Student: The target is an ATP-binding protein, or possibly one domain of it: MLKKIVIIGPESTGKSSLCKKLAEYFKTVHVDEFARQYLIANGTDYTYGELLTIAKGQINLEEEVIGTLITDYRLPTTEKPRIPNSKPQTSNSKLQTSNPKPLFIDTDMYVMKVWCEFVFNKCHQWILDKIVERQYDLYLLCDIDLPWVKDELREYPDIESRKKLYDYYEDALINQAVPWVKISGNYEERFLTAIKAVSVLLQK

The starting design is a 69-residue minibinder: SERRRRIERQLERFQRRRAQFIAGLQRGEPRDDIVRRFRQRDLKGMTPEQVIRFFRKSIANFRRQLAEL

Predicted complex (target, then binder):
């Protein structure tokens, strides 16, 4: 059974780096944050409607990556879709005899909901439906306490906004049932904490 | 254990809130007034059906976690 781990937190908390490092460590794949590539291509002056487009893009990207994992596990190599990476060595044996590989996801619909509410004071019903419908196995919440905070504060002077966003994410996680772990400390401490939490999840 | 007791406490809290939400709706209270009393931001903007489904799925998740301990 596929285990899905979501990494969330304010910007500049090492979220994307941690997501990539965890996927590398557990020899699996990750889902990137769709918003970054969207804003690079379309500009940063987005509308309320574009937040829905970004949310749908994130879910589509997540589903595409999940589909690739499931296809690798079940289909013979000659029947795989046109996906260029065909590493079938884990597909057949992992589904039947061992723990499934985890999937690491950078950003989910809680992030999109907070974003909609923070900027526009409302949220799309489609995003709320996805929050209710989607099932994850573990949340990792990245704290704003990185050792480089002083220099980052100079580059990103809005520390109060990041602290407020962190409190929103923490409140959301406190008030839902999926297990979650706070990720804090320097980069190495964060990585080790995350590995421990994921390893405990996979032993089930 | 501490982990078991924490999950049990959360399960009881969510069961109580679901019951309070349903009872409030049956009395004709507006959805927003009921959920505001919970001070649970992730419920903001949800329809009554979404709120009930959210609690149902959360309660099921807590029960699974207890069964796996």
């Amino acid at each position: 059974m596929l285990k899905k781990i979501v990494i969330i937190g304010p910007e500049s908390t090492g979220k994307s780096s941690l997501c990539k490092k965890l996927a590398e460590y557990f020899k699996t794949v990750h889902v990137d944050e769709f918003a970054r590539q969207y804003l690079i291509a379309n500009g940063t002056d987005y509308t309320y409607g574009e937040l829905l487009t970004i949310a749908k893009g994130q879910i589509n990207l997540e589903e595409e990556v999940i589909g690739t994992l499931i296809t690798d596990y079940r289909l013979p190599t000659t029947e795989k879709p046109r996906i260029p990476n065909s590493k079938p060595q884990t597909s057949n044996s992992k589904l039947q005899t061992s723990n499934p590989k985890p999937l690491f996801i950078d950003t989910d619909m809680y992030v999109m909901k907070v974003w909609c509410e923070f900027v526009f004071n409302k949220c799309h019903q489609w995003i709320l439906d996805k929050i209710v419908e989607r099932q994850y196995d573990l949340y990792l919440l990245c704290d704003i306490d990185l050792p480089w905070v002083k220099d980052e504060l100079r580059e990103y002077p809005d520390i109060e906004s990041r602290k407020k966003l962190y409190d929103y994410y923490e409140d959301a996680l406190i008030n839902q049932a999926v297990p979650w772990v706070k990720i804090s400390g320097n980069y190495e401490e964060r990585f080790l904490t995350a590995i421990k939490a994921v390893s405990v999840l996979l032993q089930k | 254990s501490e982990r078991r007791r924490r999950i049990e406490r959360q399960l009881e809290r969510f069961q109580r809130r679901r019951a309070q939400f349903i009872a409030g709706l049956q009395r004709g209270e507006p959805r927003d007034d009921i959920v505001r009393r919970f001070r649970q931001r992730d419920l903001k903007g949800m329809t009554p059906e979404q709120v009930i489904r959210f609690f149902r799925k959360s309660i099921a998740n807590f029960r699974r976690q207890l069964a796996e301990l």

How does it sit on the target?

Tutor: None of these binders has been made or tested, so structures and binding effects alike are predictions. Residues numbered above 100 here are the target's, and the rest are the binder's.

On helix 1, Q10 and R13 hydrogen-bond to target I174 and N175, while F14 rests against N175 and Q176. A loop including Q40 through M46 reaches target Y110, K113, Q125, V132, Y168 and N175. On helix 3, Q50 bonds to Q125 and D129, K57 to the backbone of V132 and E133, and Q65 to the backbone of A177.

Student: Tell me whether the R17→H variant gains or loses affinity for the target.

Tutor: Neither; predicted affinity is about the same. R17, on helix 1, only grazes target N175, and histidine makes no lasting contact, so there seems to be little to lose. The starting design stays.

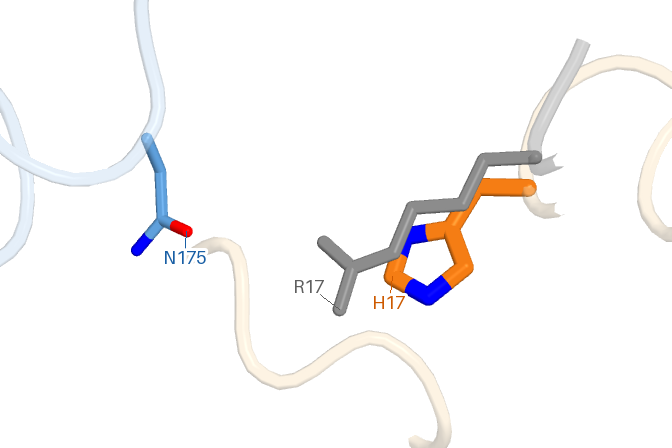
R17→H near target N175, with the old side chain in gray, the new one in orange and the target in blue. Each close-up shows one of several predicted models, with close polar atoms joined by dashes; the text counts only contacts that most of the models share.

Student: What's the likely effect of R13→K with Q65→H?

Tutor: Likely a loss in binding. Lysine gives up R13's hydrogen bond to target N175. Histidine still lies against P179 but lacks Q65's bond to the A177 backbone, and Q10's bond to I174 also goes. These lost bonds plausibly explain the result, though the blame can't be divided between the changes.

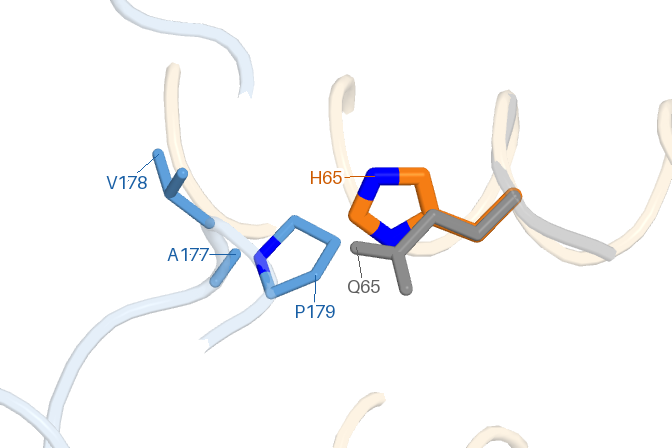
Q65→H beside target A177, V178 and P179.

Student: Is the variant with R39→G and K44→T predicted to be the better binder here?

Tutor: Yes, predicted better. Both loop positions touch the target only lightly before and after, 39 near D171 and N175, and 44 near K113 and E117. Elsewhere, M46 settles against target I131 and Q10 loses its bond to I174. Glycine may let the loop bend more easily, and threonine removes a positive charge near K113, but neither is seen alone. Both carry forward in the best design so far.

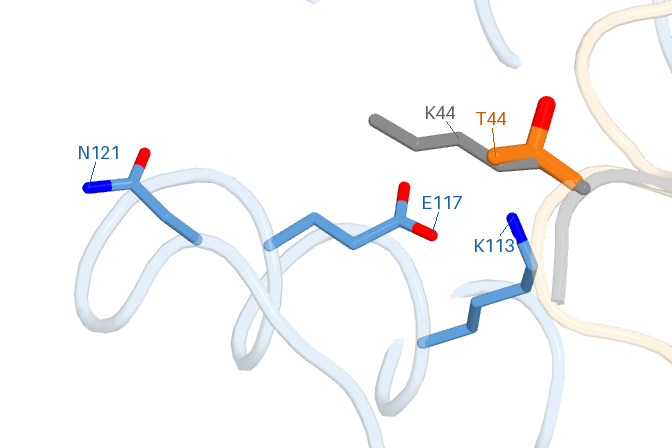
K44→T with target K113, E117 and N121.

Student: How's binding affected by Q40→N?

Tutor: It isn't, really, in the prediction. The shorter amide still leans on target N175 but no longer bonds to its backbone, and M46 leaves I131. Neither contact seems essential, and Q40 stays.

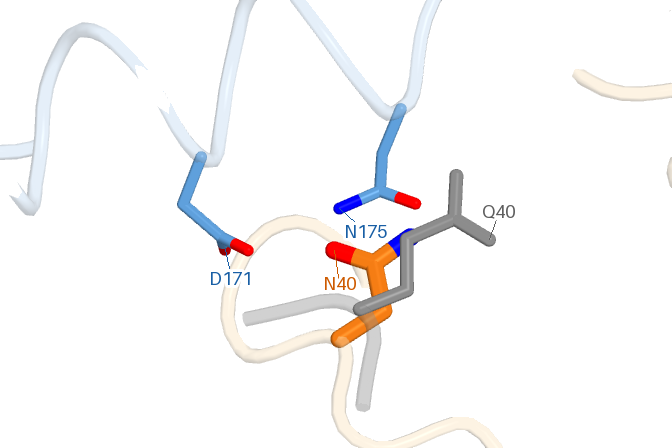
Q40→N near target D171 and N175.

Student: Does the N61→R variant gain or lose affinity?

Tutor: It loses a great deal of predicted affinity. N61, on helix 3, sits against target A177. Arginine keeps that contact, adds V178 and hydrogen-bonds to the Y136 backbone, so the contacts don't explain the loss. Perhaps a long, charged side chain is costly to fit here.

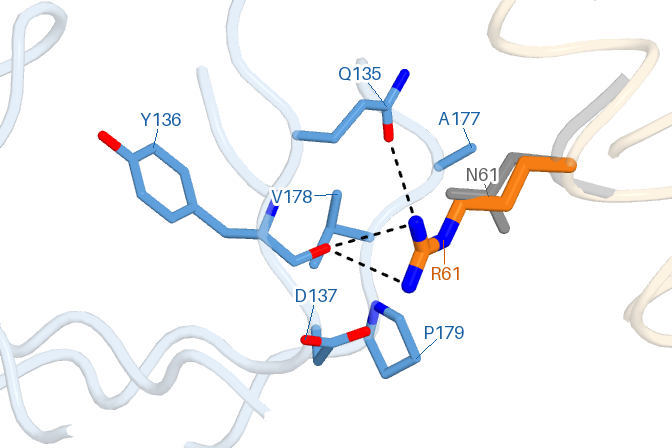
N61→R among target Y136, A177, V178 and their neighbors.

Student: What's the likely effect of F14→Y together with D42→K?

Tutor: Likely a large loss in binding. In the best design so far, F14 lies against target N175 and Q176, and D42 against Y110 and A172. The variant has no reliable placement on the target, so its contacts can't be read. Lysine might be repelled by target K113, but tyrosine's added hydroxyl could also be responsible.

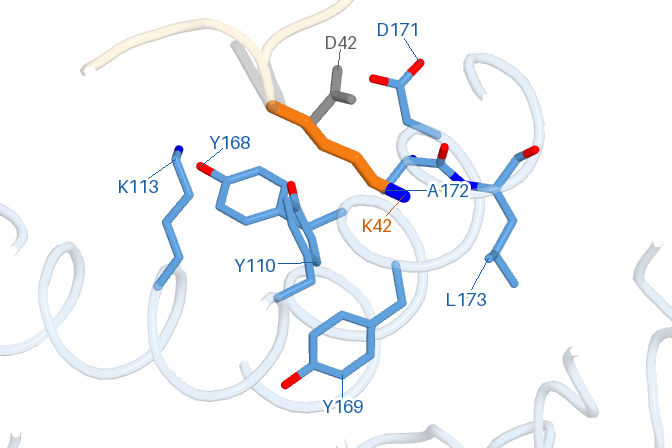
D42→K, with the variant laid onto the earlier design's pose, near target Y110, K113 and A172.

Student: Is the F14→H variant predicted to be the better binder?

Tutor: No, predicted comparable. Histidine only brushes target N175 and Q176, where phenylalanine fits closely. A smaller, more polar ring is apparently tolerated, though F14 is kept.

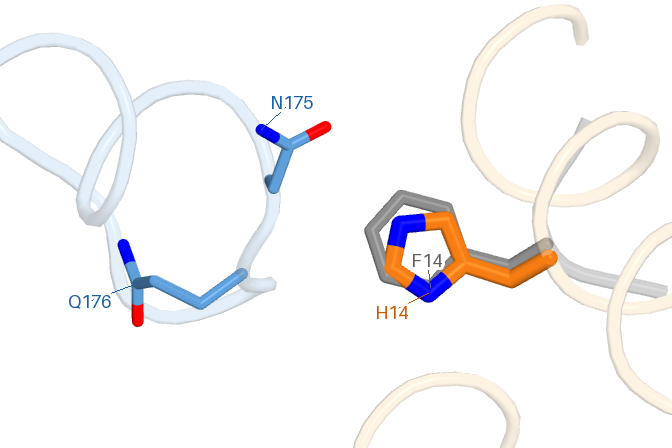
F14→H beside target N175 and Q176.

Student: How's binding affected by F14→E with R41→H?

Tutor: Very negatively, by prediction. Histidine preserves R41's backbone bond to target K113 and its contact with Y168. Glutamate hardly reaches N175, and the bonds from R13 to N175 and from G45 to Q125 disappear. Trading a ring for a charge may unsettle helix 1, but losing arginine near the acidic D167 and D171 could matter too.

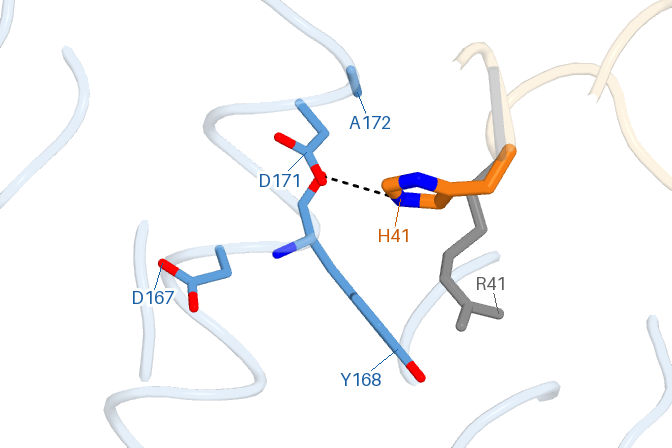
R41→H with target D167, Y168, D171 and A172.

Student: Tell me whether the variant with R13→K and Q65→E gains or loses affinity.

Tutor: It is predicted to lose affinity heavily. Lysine drops R13's bonds to target N175 and the I174 backbone. Glutamate drops Q65's bond to the A177 backbone, probably because it has no amide hydrogen to donate. M46 also leaves I131, and new bonds from T44 to K113 and E117 don't compensate. Both variants containing K13 also alter position 65, so the effects remain entangled.

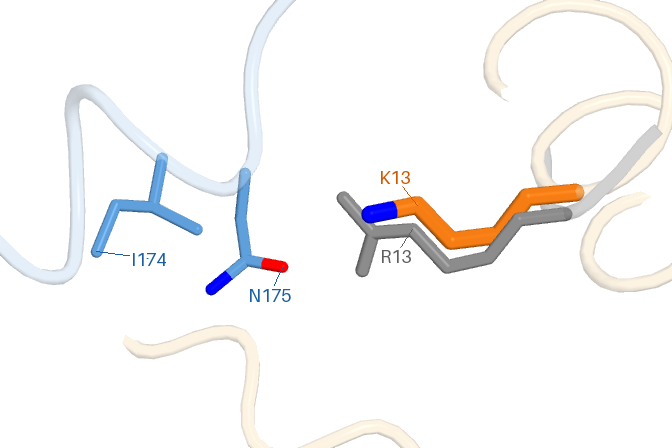
R13→K beside target I174 and N175.

Student: What's the likely effect of R41→D?

Tutor: Likely a loss in binding. This loop position loses its contact with target Y168 and its backbone bond to K113. Aspartate is probably too short to lie along the tyrosine, and its charge may be unwelcome near D171.

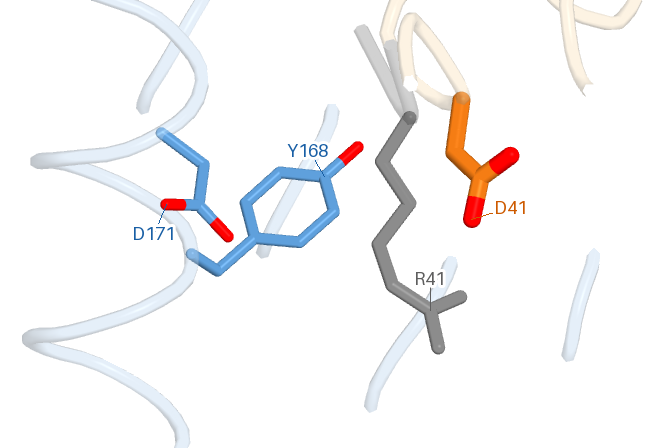
R41→D near target Y168 and D171.

Student: Is F62→L predicted to give the better binder?

Tutor: No, predicted comparable. Leucine rests against target A177 as phenylalanine does, suggesting that this helix 3 site needs no ring. R13's bond to N175 goes, and K57 touches V132 and E133 instead of bonding to them, with no clear net cost. F62 stays.

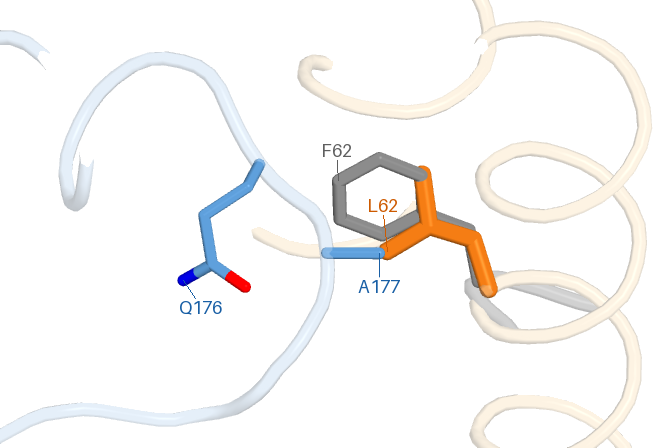
F62→L beside target Q176 and A177.

Student: How's binding affected by D42→N?

Tutor: Positively, in the prediction. Aspartate lies against target Y110 and A172; asparagine keeps A172 and hydrogen-bonds to the N175 backbone. Q40 gives up its own bond there, while R41's backbone gains one to D171. A neutral amide can donate a hydrogen bond and is easier to bury than a carboxylate, which may explain the gain. N42 joins the best design so far.

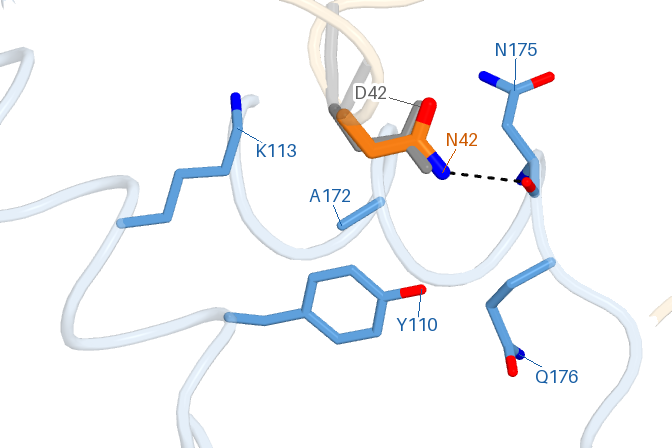
D42→N among target Y110, K113, A172 and N175.

Student: Does N42→H gain or lose affinity from there?

Tutor: Neither; computed affinity is essentially unchanged. Histidine keeps the A172 contact and the N175 backbone bond, and also meets Y110. Nearby, R41 exchanges its backbone bonds for a salt bridge with D171. Another side chain able to donate a hydrogen bond seems to serve equally well, and N42 remains.

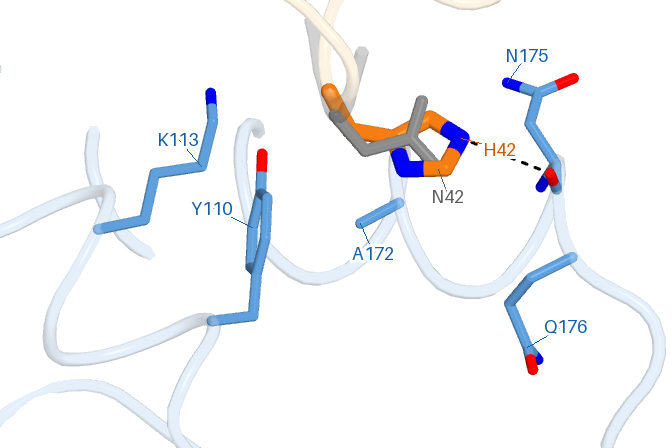
N42→H among target Y110, K113, A172 and N175.

Student: What's the likely effect of R6→A?

Tutor: Likely no real change. Neither side chain holds a contact with the target from this part of helix 1, so the interface appears indifferent. R6 stays.

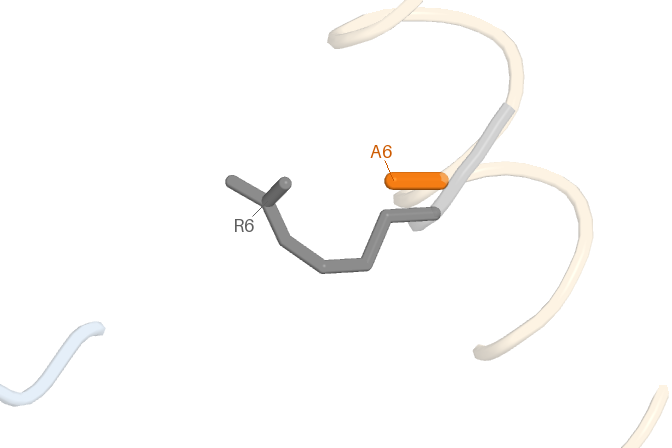
R6→A, with no target residue close enough to draw.

Student: Is the L43→S variant predicted to be the better binder?

Tutor: No, predicted worse. Leucine only skims target K113, and serine has no stable contact. T44 loses its backbone bond to K113, although N42 and K57 gain bonds to the backbones of A172 and I131. Leucine's hydrophobic bulk may help shape the loop, but the contacts don't settle that.

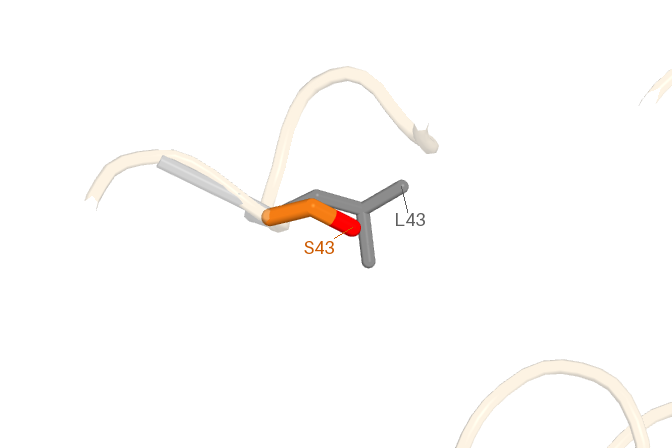
L43→S, with no target residue within drawing range.

Student: How's binding affected by F38→L?

Tutor: Positively, according to the prediction. Neither residue makes steady contact with the target from helix 2, so the effect is presumably indirect, through the adjoining loop. There, G39's backbone bonds to target N175, R41 forms a salt bridge with D171, and N42 meets Y110. In exchange, Q40 leaves N175 and R41 loses its backbone bonds to K113 and D171. L38 is carried forward.

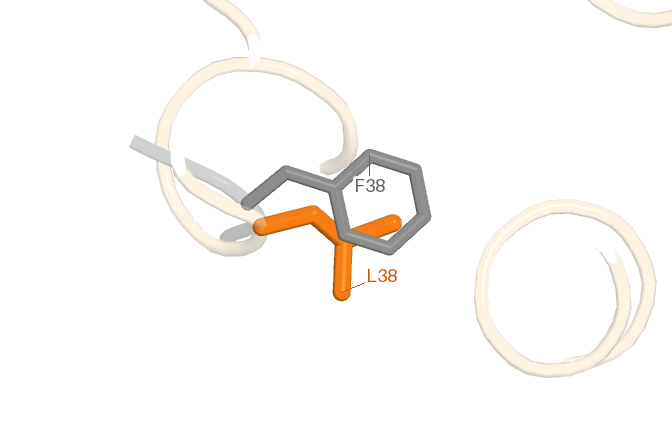
F38→L, with no target residue near enough to show.

Student: Tell me whether the variant with N42→Q and Q50→R gains or loses affinity.

Tutor: Neither; expected affinity is about the same. Glutamine keeps target Y110 and A172, reaches I131 and bonds to R134 in place of K113 and N175. On helix 3, arginine keeps Q50's bond to Q125, forms a salt bridge with D129 and lies along L128 and V132. However, R41 loses its salt bridge with D171, and T44 its bond to E117. The gains and losses may cancel, and neither change is kept.

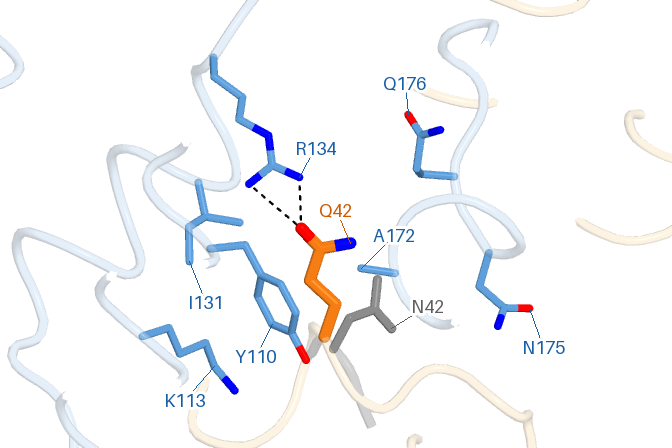
N42→Q among target Y110, I131, R134 and A172.

Student: Which design ranks best overall?

Tutor: The one carrying F38→L, R39→G, D42→N and K44→T: SERRRRIERQLERFQRRRAQFIAGLQRGEPRDDIVRRLGQRNLTGMTPEQVIRFFRKSIANFRRQLAEL

It is predicted to bind far better than the start, with a confidently modelled interface.

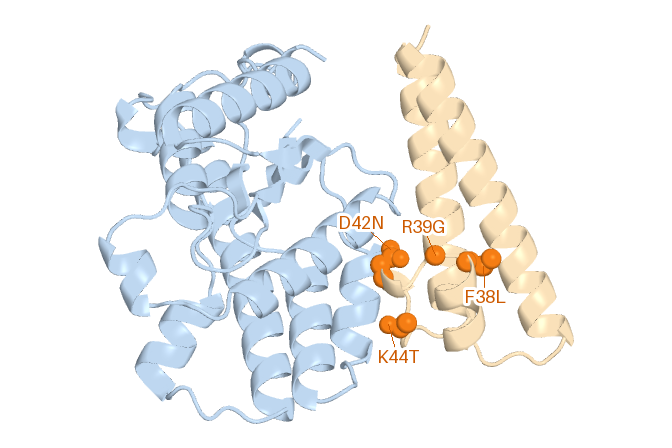
The whole final complex, with the target in pale blue, the binder in pale orange and the side chains that differ from the start as orange spheres.

Student: So what does this target want from a binder?

Tutor: The predictions favor hydrogen-bond donors facing the target's backbone from I174 to A177, supplied here by R13, N42 and Q65. F14, F54, N61 and F62 fit against the same stretch, with histidine tolerated at 14 and leucine at 62. On helix 3, Q50 and K57 add polar links to the target helix running from Q125 to E133.

In the binder's loop, they favor arginine at 41 against target Y168, D167 and D171, and asparagine or histidine at 42. T44 bonds to K113 and E117, while M46 covers the hydrophobic L128, I131 and V132. Residues that may shape this loop count too: leucine at 38 and 43, and glycine at 39, seen only together with T44.

They disfavor aspartate at 41, serine at 43 and especially arginine at 61. The pairs to avoid, with no single culprit established, are K13 with H65 or E65, Y14 with K42, and E14 with H41.